# A nanobody against a helical patch of a DNA methyltransferase

This site on 6-O-methylguanine DNA methyltransferase, from the Bacteroidota/Chlorobiota group, poses a problem of mixed chemistry. A tryptophan and several smaller nonpolar residues lie among glutamates, across helices and an adjoining loop. A binder has to cover the greasy surface while accommodating charges that are costly to remove from water.

Target sequence: MAGSTSFFEQVWAVVAEIPPGRVTTYGDIAEHLGRRGAARTVGWALNEAVGTGLPCHRVVNRNGELTGRRHFETPHVMEERLRSEGVTFVGPNRVALDEHRWTPGKKNP

Starting nanobody: EVQLVESGGGVVQPGGSLRLSCAASGFTSVVLKDYWYRQAAGIERELIASISSLGNIKYVDSVKGRFTISRDNSENTMYLQMNSLRAEDTGLYYCASTRIIRRGGKLVLVDYWGQGTLVTVSS

Computed backbone of the complex, before any changes:
């Protein structure tokens, strides 16, 4: 069954809104778009858009881990971009999610 | 290539209204976000309103409550309804659009700009 370009496009639109210095999760995006449980599909949409200028580096898993890093030019690019935007880390390839979380469709101070 | 064309600018008295349009044409593209900017003489171009493809709308404080951005996806056109116009609203108004297009089989993110339409508010 062919995937819907509408869902991928909605994912890209959400990602485009993530401010520098903030991160969101695959699950937060899926839930915002009405497809709780579609986090893997969100990941597929983002993998297609890596390298386009869309801030795909600002999307992490529910534990703050940079699981998408292998799709960037090197496995360090994702971390480097996040650090340059002021995102702090609590361990290797794991952001301080509680400090930097941006939730789509909600007021994010 | 996508092309943006603004229309609806003109001369209006303070307190008046204008409706700007930004029509997009060209290749099929995926709209991520549309914008209105304005530029007064001697000042840098200023973002004044935006609307995402998901319907999220933002305004700069100086136009909030007076201007309304909207989009008609079926006509690939966005609008700026400008009410209660003031002399300081005088300037060149540009539309811009951030879109994803497919180029050579790859997705690319591209920003497009219109040529601008002049709005003059004078008594």
């Amino acid at each position: 069954m062919a995937g819907s370009t509408s869902f991928f496009e909605q994912v890209w639109a959400v990602v485009a809104e993530i401010p520098p210095g903030r991160v969101t999760t695959y699950g937060d995006i899926a839930e915002h778009l009405g497809r709780r449980g579609a986090a893997r599909t969100v990941g597929w949409a983002l993998n297609e858009a890596v390298g386009t200028g869309l801030p795909c580096h600002r999307v992490v898993n529910r534990n703050g881990e940079l699981t998408g890093r292998r799709h960037f030019e090197t496995p360090h690019v994702m971390e480097e971009r996040l650090r340059s935007e002021g995102v702090t880390f609590v361990g290797p390839n794991r952001v301080a999610l509680d400090e930097h979380r941006w939730t789509p469709g909600k007021k994010n101070p | 290539e996508v092309q943006l064309v603004e229309s609806g600018g003109g001369v209006v008295q303070p307190g008046g209204s204008l409706r700007l349009s930004c029509a997009a044409s060209g290749f099929t593209s995926v709209v991520l976000k549309d914008y209105w900017y304005r530029q007064a003489a001697g000042i840098e171009r200023e973002l004044i309103a935006s609307i995402s493809s998901l319907g999220n709308i933002k305004y700069v404080d100086s136009v909030k409550g007076r201007f309304t951005i909207s989009r008609d996806n079926s006509e690939n056109t966005m609008y700026l309804q400008m009410n209660s116009l003031r002399a300081e609203d005088t300037g060149l108004y540009y539309c811009a659009s951030t879109r994803i297009i497919r180029r050579g089989g790859k997705l690319v993110l591209v920003d497009y700009w219109g040529q601008g339409t002049l709005v003059t508010v004078s008594s």

All structures and outcomes here come from computational prediction, and none has been measured.

At the start, the binder's V30 and L32 in CDR1 and L54 in CDR2 lie along the target helix spanning E9 to V14. In CDR3, I100 and L107 meet target W12, R102 forms a salt bridge with target E48, and L109 rests on the target loop. Each trial is compared with the baseline, the best design so far.

## Trial 1: L32F

Binder L32, which lies against target W12 and A13, becomes phenylalanine. The substitution is predicted to be severely damaging. The nanobody can no longer be placed reliably, so there are no new contacts to interpret, but the ring may be too bulky for this spot.

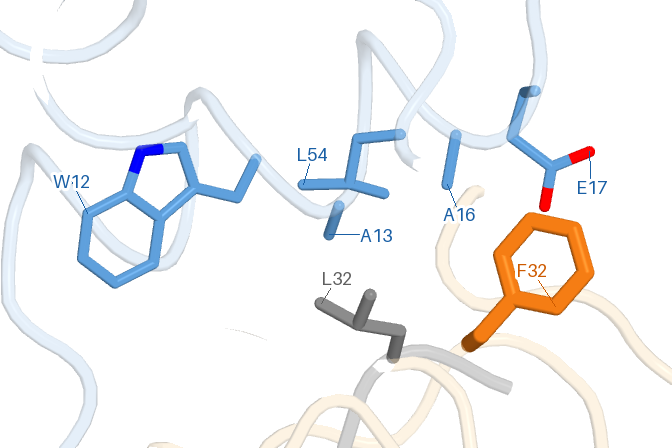
L32F near target W12, A13, A16, E17 and L54, with the old side chain gray, the new one orange and target residues blue. Each close-up shows one of several predicted models, with close polar atoms joined by dashes; the description keeps to bonds found in a majority of the models.

## Trial 2: T28Y

Tyrosine replaces T28, a CDR1 residue with no consistent target contact. The variant comes out ahead in the prediction and becomes the baseline. Y28 lies against target E9 and hydrogen-bonds to it, probably spanning a gap that threonine cannot. Elsewhere, binder L54 shifts from target A13 to E17, and binder I100 reaches target L54.

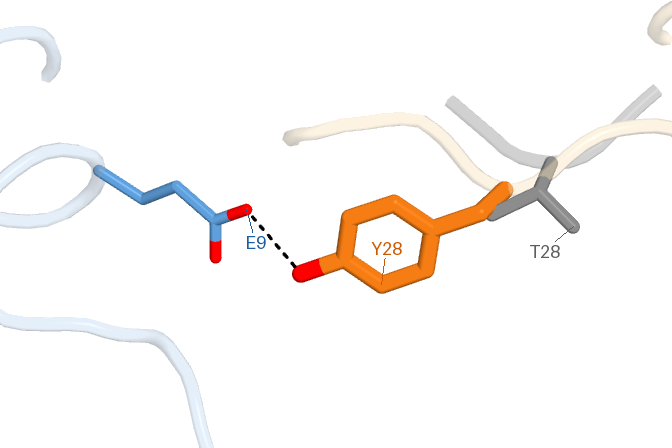
T28Y beside target E9.

## Trial 3: L109G

In CDR3, L109 currently covers target G53 and L54, and glycine removes its side chain. This is expected to hurt badly. No dependable binding arrangement emerges. Lost nonpolar contact is a plausible cause, and glycine may also loosen CDR3.

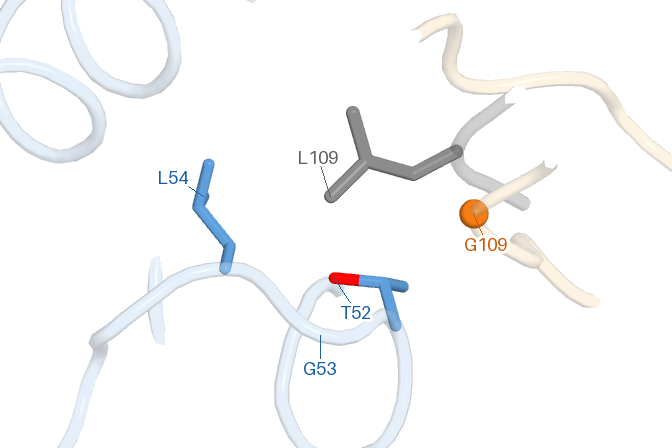
L109G with target T52, G53 and L54.

## Trial 4: S52Y

S52 in CDR2, which only grazes target E17, becomes tyrosine. The substitution is predicted to improve binding and is carried forward. Y52 sits against target A16 and E17, suggesting that the ring covers helix surface that serine leaves open. Binder L54 returns from target E17 to A13, and binder I100 loses touch with target L54.

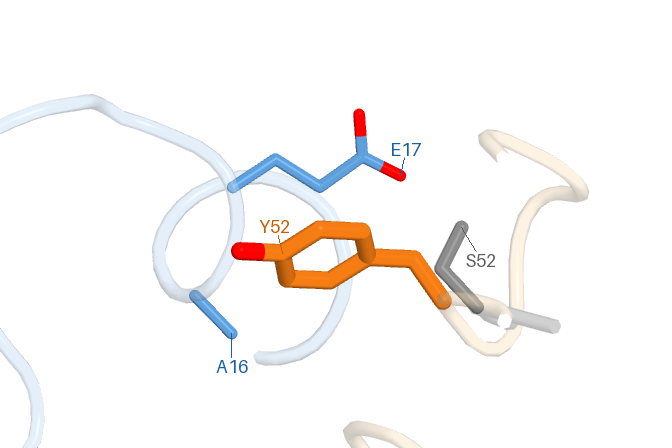
S52Y beside target A16 and E17.

## Trial 5: I100L and L109M

Two CDR3 residues change: I100, which touches target W12, and L109, which touches target T52 and L54. Together the substitutions are predicted to be helpful, and both enter the baseline.

L100 keeps the contact with target W12, while M109 lies over target T52 and G53. Binder L32 now reaches target L54, and binder L107 reaches target T52. The reshaped side chains may let the whole nonpolar cluster settle more closely, though neither can be credited alone.

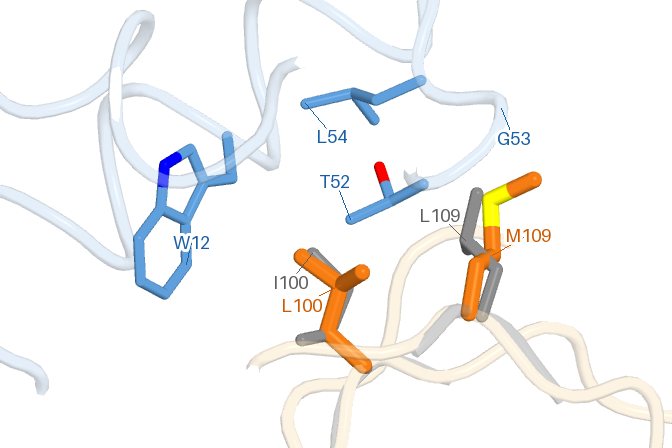
I100L and L109M with target W12, T52, G53 and L54.

## Trial 6: L32W and Y52N

Tryptophan replaces binder L32, now among target W12, A16 and L54, while asparagine replaces binder Y52 beside target A16 and E17. The pair falls far behind in the prediction, and the complex has no trustworthy geometry. Crowding at position 32 would agree with L32F, but losing the tyrosine could also contribute.

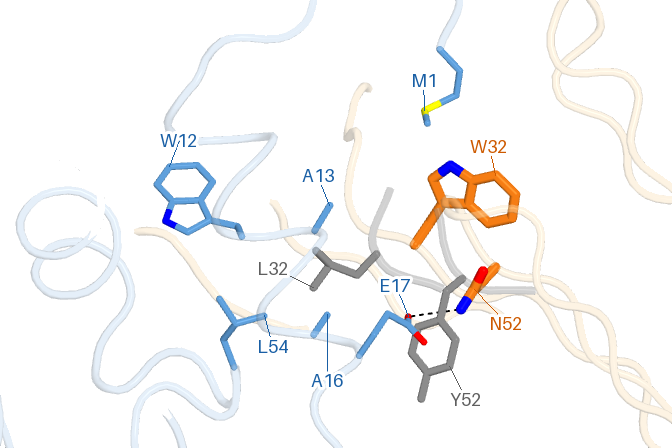
L32W and Y52N with target residues including W12, A16, E17 and L54.

## Trial 7: Y28T

Binder Y28, which rests on and hydrogen-bonds to target E9, reverts to threonine. This is predicted to impair binding, so tyrosine stays. T28 again makes no lasting contact, supporting the idea that reaching the glutamate matters even with the later substitutions in place.

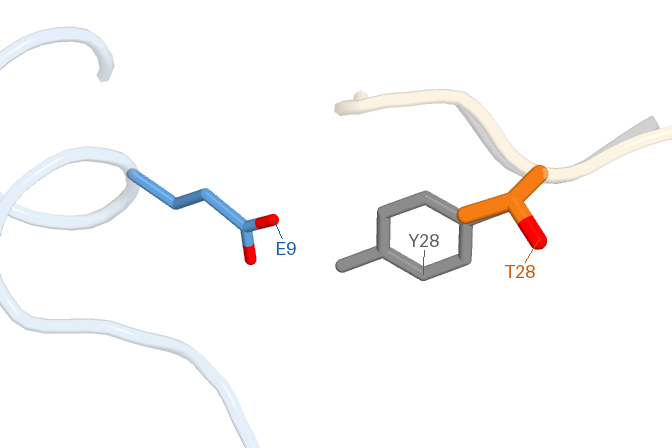
Y28T beside target E9.

## Trial 8: Y52S

Binder Y52, lying on target A16 and E17, returns to serine. The reversion is predicted to be harmful. S52 hydrogen-bonds to target E17, but the ring's contacts are gone and binder L32 separates from target L54. Covering this surface appears to be worth more than the hydrogen bond.

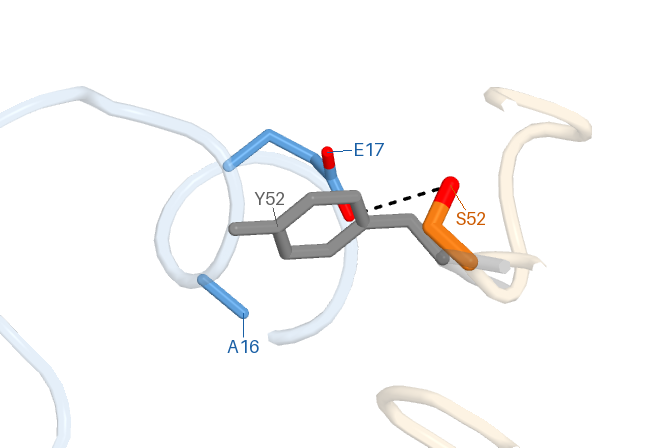
Y52S with target A16 and E17.

## Trial 9: Y52E and L107I

Glutamate replaces binder Y52 over target A16 and E17, and isoleucine replaces binder L107 against target W12, A49 and T52. The combination is expected to hurt greatly.

I107 keeps the same partners, whereas E52 brings a negative charge close to target E17. Binder L54 gains contact with E17, including a backbone hydrogen bond, but binder L32 loses target L54 and binder M109 loses target T52. Repulsion is the likeliest explanation, although the isoleucine's share is not isolated.

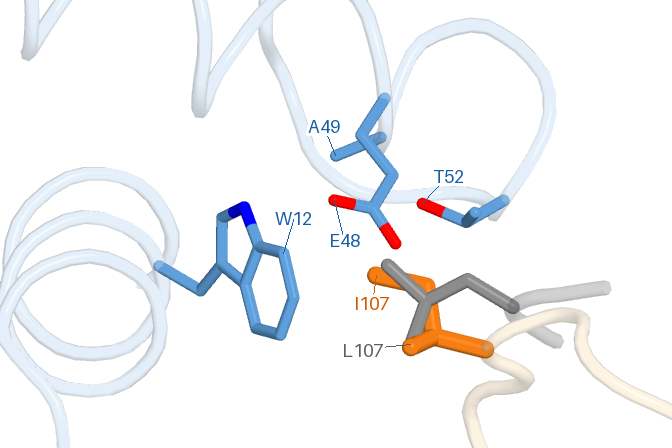
L107I with target W12, E48, A49 and T52.

## Trial 10: Y28W and V31P

In CDR1, tryptophan replaces Y28, the partner of target E9, and proline replaces V31, which has no regular contact. The pair is predicted to be tolerated without a gain, and the baseline is unchanged.

W28 preserves both the packing and the hydrogen bond with target E9, so another large aromatic donor seems able to serve. Binder V30 gains target W12, while binder L107 and M109 both lose target T52.

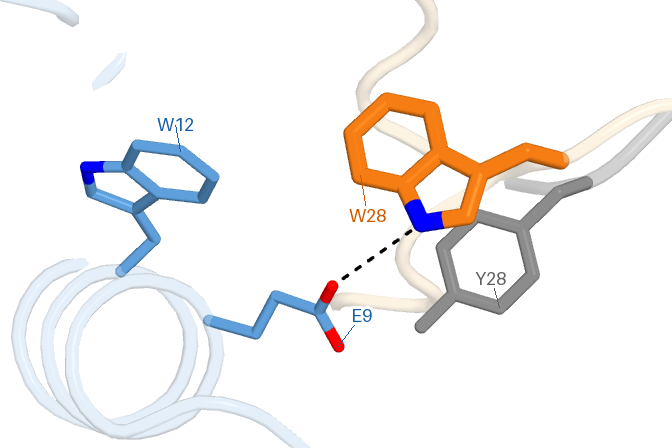
Y28W near target E9 and W12.

## Trial 11: V31L and Y52D

Binder V31, largely clear of the target, becomes leucine, and binder Y52, on target A16 and E17, becomes aspartate. The prediction puts this variant far behind.

L31 merely brushes target A13, while D52 sits against the like-charged target E17. Binder L32, L54 and M109 lose target L54, A13 and T52, respectively. The resemblance to trial 9 points toward charge repulsion, compounded by loss of the ring.

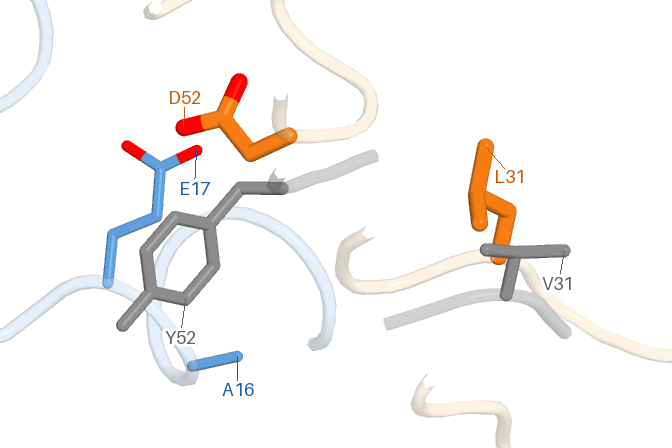
V31L and Y52D with target A16 and E17.

## Trial 12: L100Y

Tyrosine takes the place of binder L100 against target W12. Binding is predicted to be sharply impaired. Y100 retains W12, adds target T52 and L54, and hydrogen-bonds to T52, yet binder L32 loses target L54. The ring may be intruding on its neighbor's space, gaining contacts at the expense of fit.

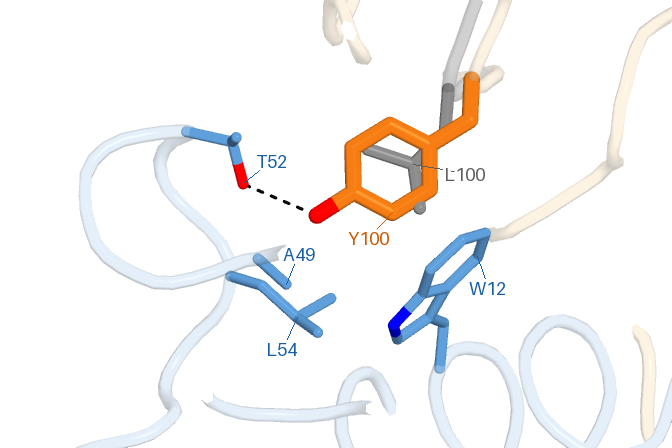
L100Y among target W12, A49, T52 and L54.

## Trial 13: Y28H and M109Y

Binder Y28, on target E9, becomes histidine, and binder M109, on target T52 and G53, becomes tyrosine. This is predicted to be highly damaging. H28 still hydrogen-bonds to target E9 but no longer lies against it, and Y109 adds target L54. Lost packing, a rigid ring on the loop, or both could be responsible.

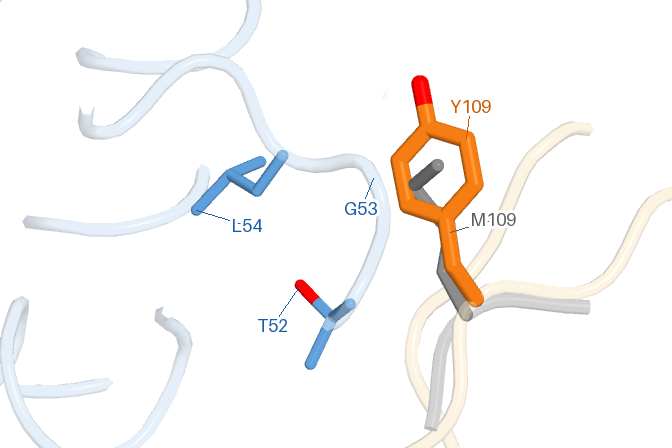
M109Y beside target T52, G53 and L54.

## Trial 14: D111N

D111 in CDR3, which has no persistent target partner, becomes asparagine. The substitution is predicted to be harmless but offers no advantage, and it is not kept. N111 also stays off the target, suggesting that this charge matters little to the interface.

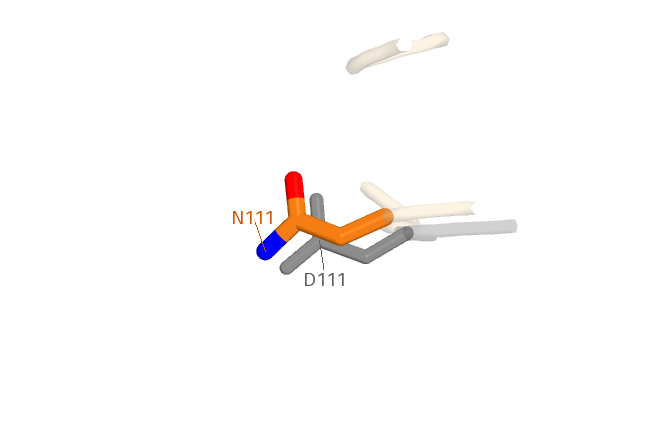
D111N, with no target residue near enough to show.

## Trial 15: L107Y

Binder L107, nestled against target W12, A49 and T52, becomes tyrosine. It comes out behind in the prediction. Y107 retains only W12, and the salt bridge between binder R102 and target E48 disappears. The larger side chain probably disturbs how CDR3 sits.

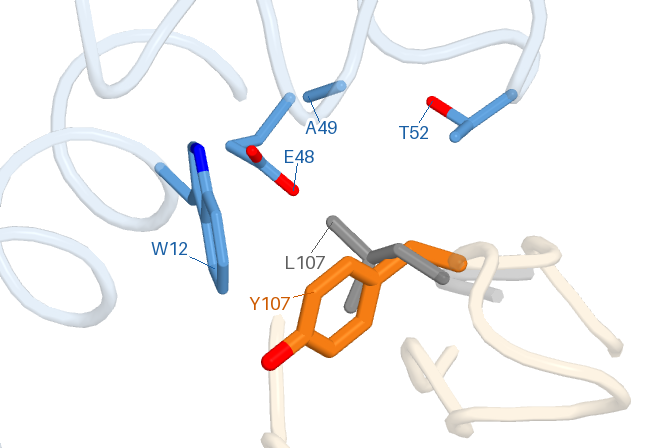
L107Y with target W12, E48, A49 and T52.

## Trial 16: N56K and M109Y

Lysine replaces N56, a CDR2 residue that skims target E17, and tyrosine replaces binder M109 over target T52 and G53. The pair is predicted to be very harmful.

K56 remains at the fringe of target E17 without forming a salt bridge, and Y109 again adds target L54. These contacts do not explain the loss. Its recurrence casts suspicion on M109Y, although that substitution is never tested alone.

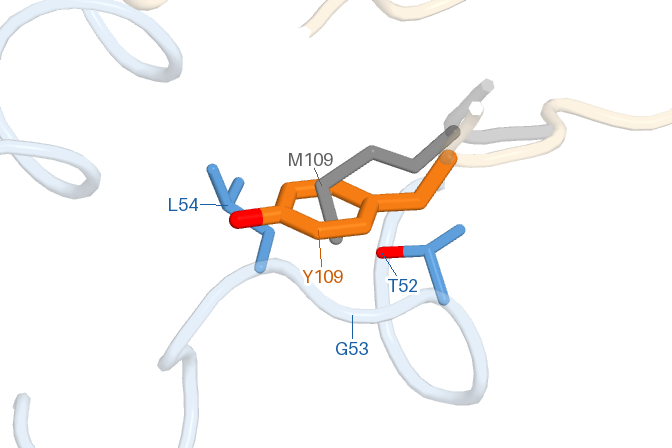
M109Y with target T52, G53 and L54.

## Trial 17: V30H and M109T

Binder V30, against target E9, becomes histidine, and binder M109, against target T52 and G53, becomes threonine. These substitutions are expected to hurt severely.

H30 touches target E9 and hydrogen-bonds to its backbone, while binder Y28 loses its packing there. T109 touches target T52 and hydrogen-bonds to its backbone, but no longer covers G53. The new polar bonds may not repay the lost packing and the cost of shedding water.

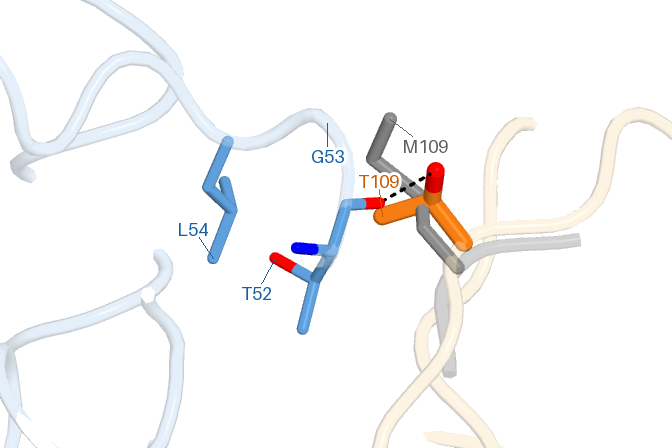
M109T near target T52, G53 and L54.

## The final design

The best design is the baseline from trial 5, carrying T28Y, S52Y, I100L and L109M. It comes out far ahead of the start in the prediction, with a confidently modelled interface.

Final nanobody: EVQLVESGGGVVQPGGSLRLSCAASGFYSVVLKDYWYRQAAGIERELIASIYSLGNIKYVDSVKGRFTISRDNSENTMYLQMNSLRAEDTGLYYCASTRLIRRGGKLVMVDYWGQGTLVTVSS

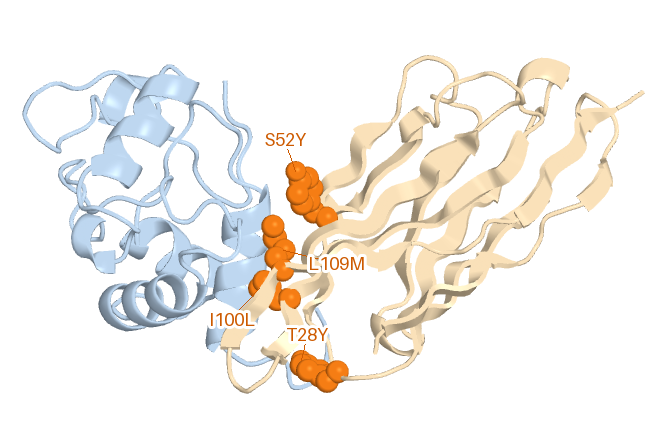
The final complex, with the target pale blue, the binder pale orange and side chains that differ from the start as orange spheres.

## What this target wants

Along the helix, the predictions favor large, uncharged aromatics: tyrosine, or possibly tryptophan, at binder position 28 to cover and hydrogen-bond to target E9, and tyrosine at position 52 over target A16 and E17. Binder V30 and L54 supply further contact with this helix.

Around target W12 and the loop, they favor medium-sized aliphatic side chains: leucine at binder positions 32, 100 and 107, and methionine at 109. Binder R102 pairs with target E48, although its own contribution is untested.

The predictions argue against aromatics at binder positions 32, 100 and 107, glycine at 109, and short side chains at 28 and 52. Paired substitutions also suggest avoiding acids at 52 and tyrosine or threonine at 109. An added hydrogen bond is not expected to help if it displaces good packing.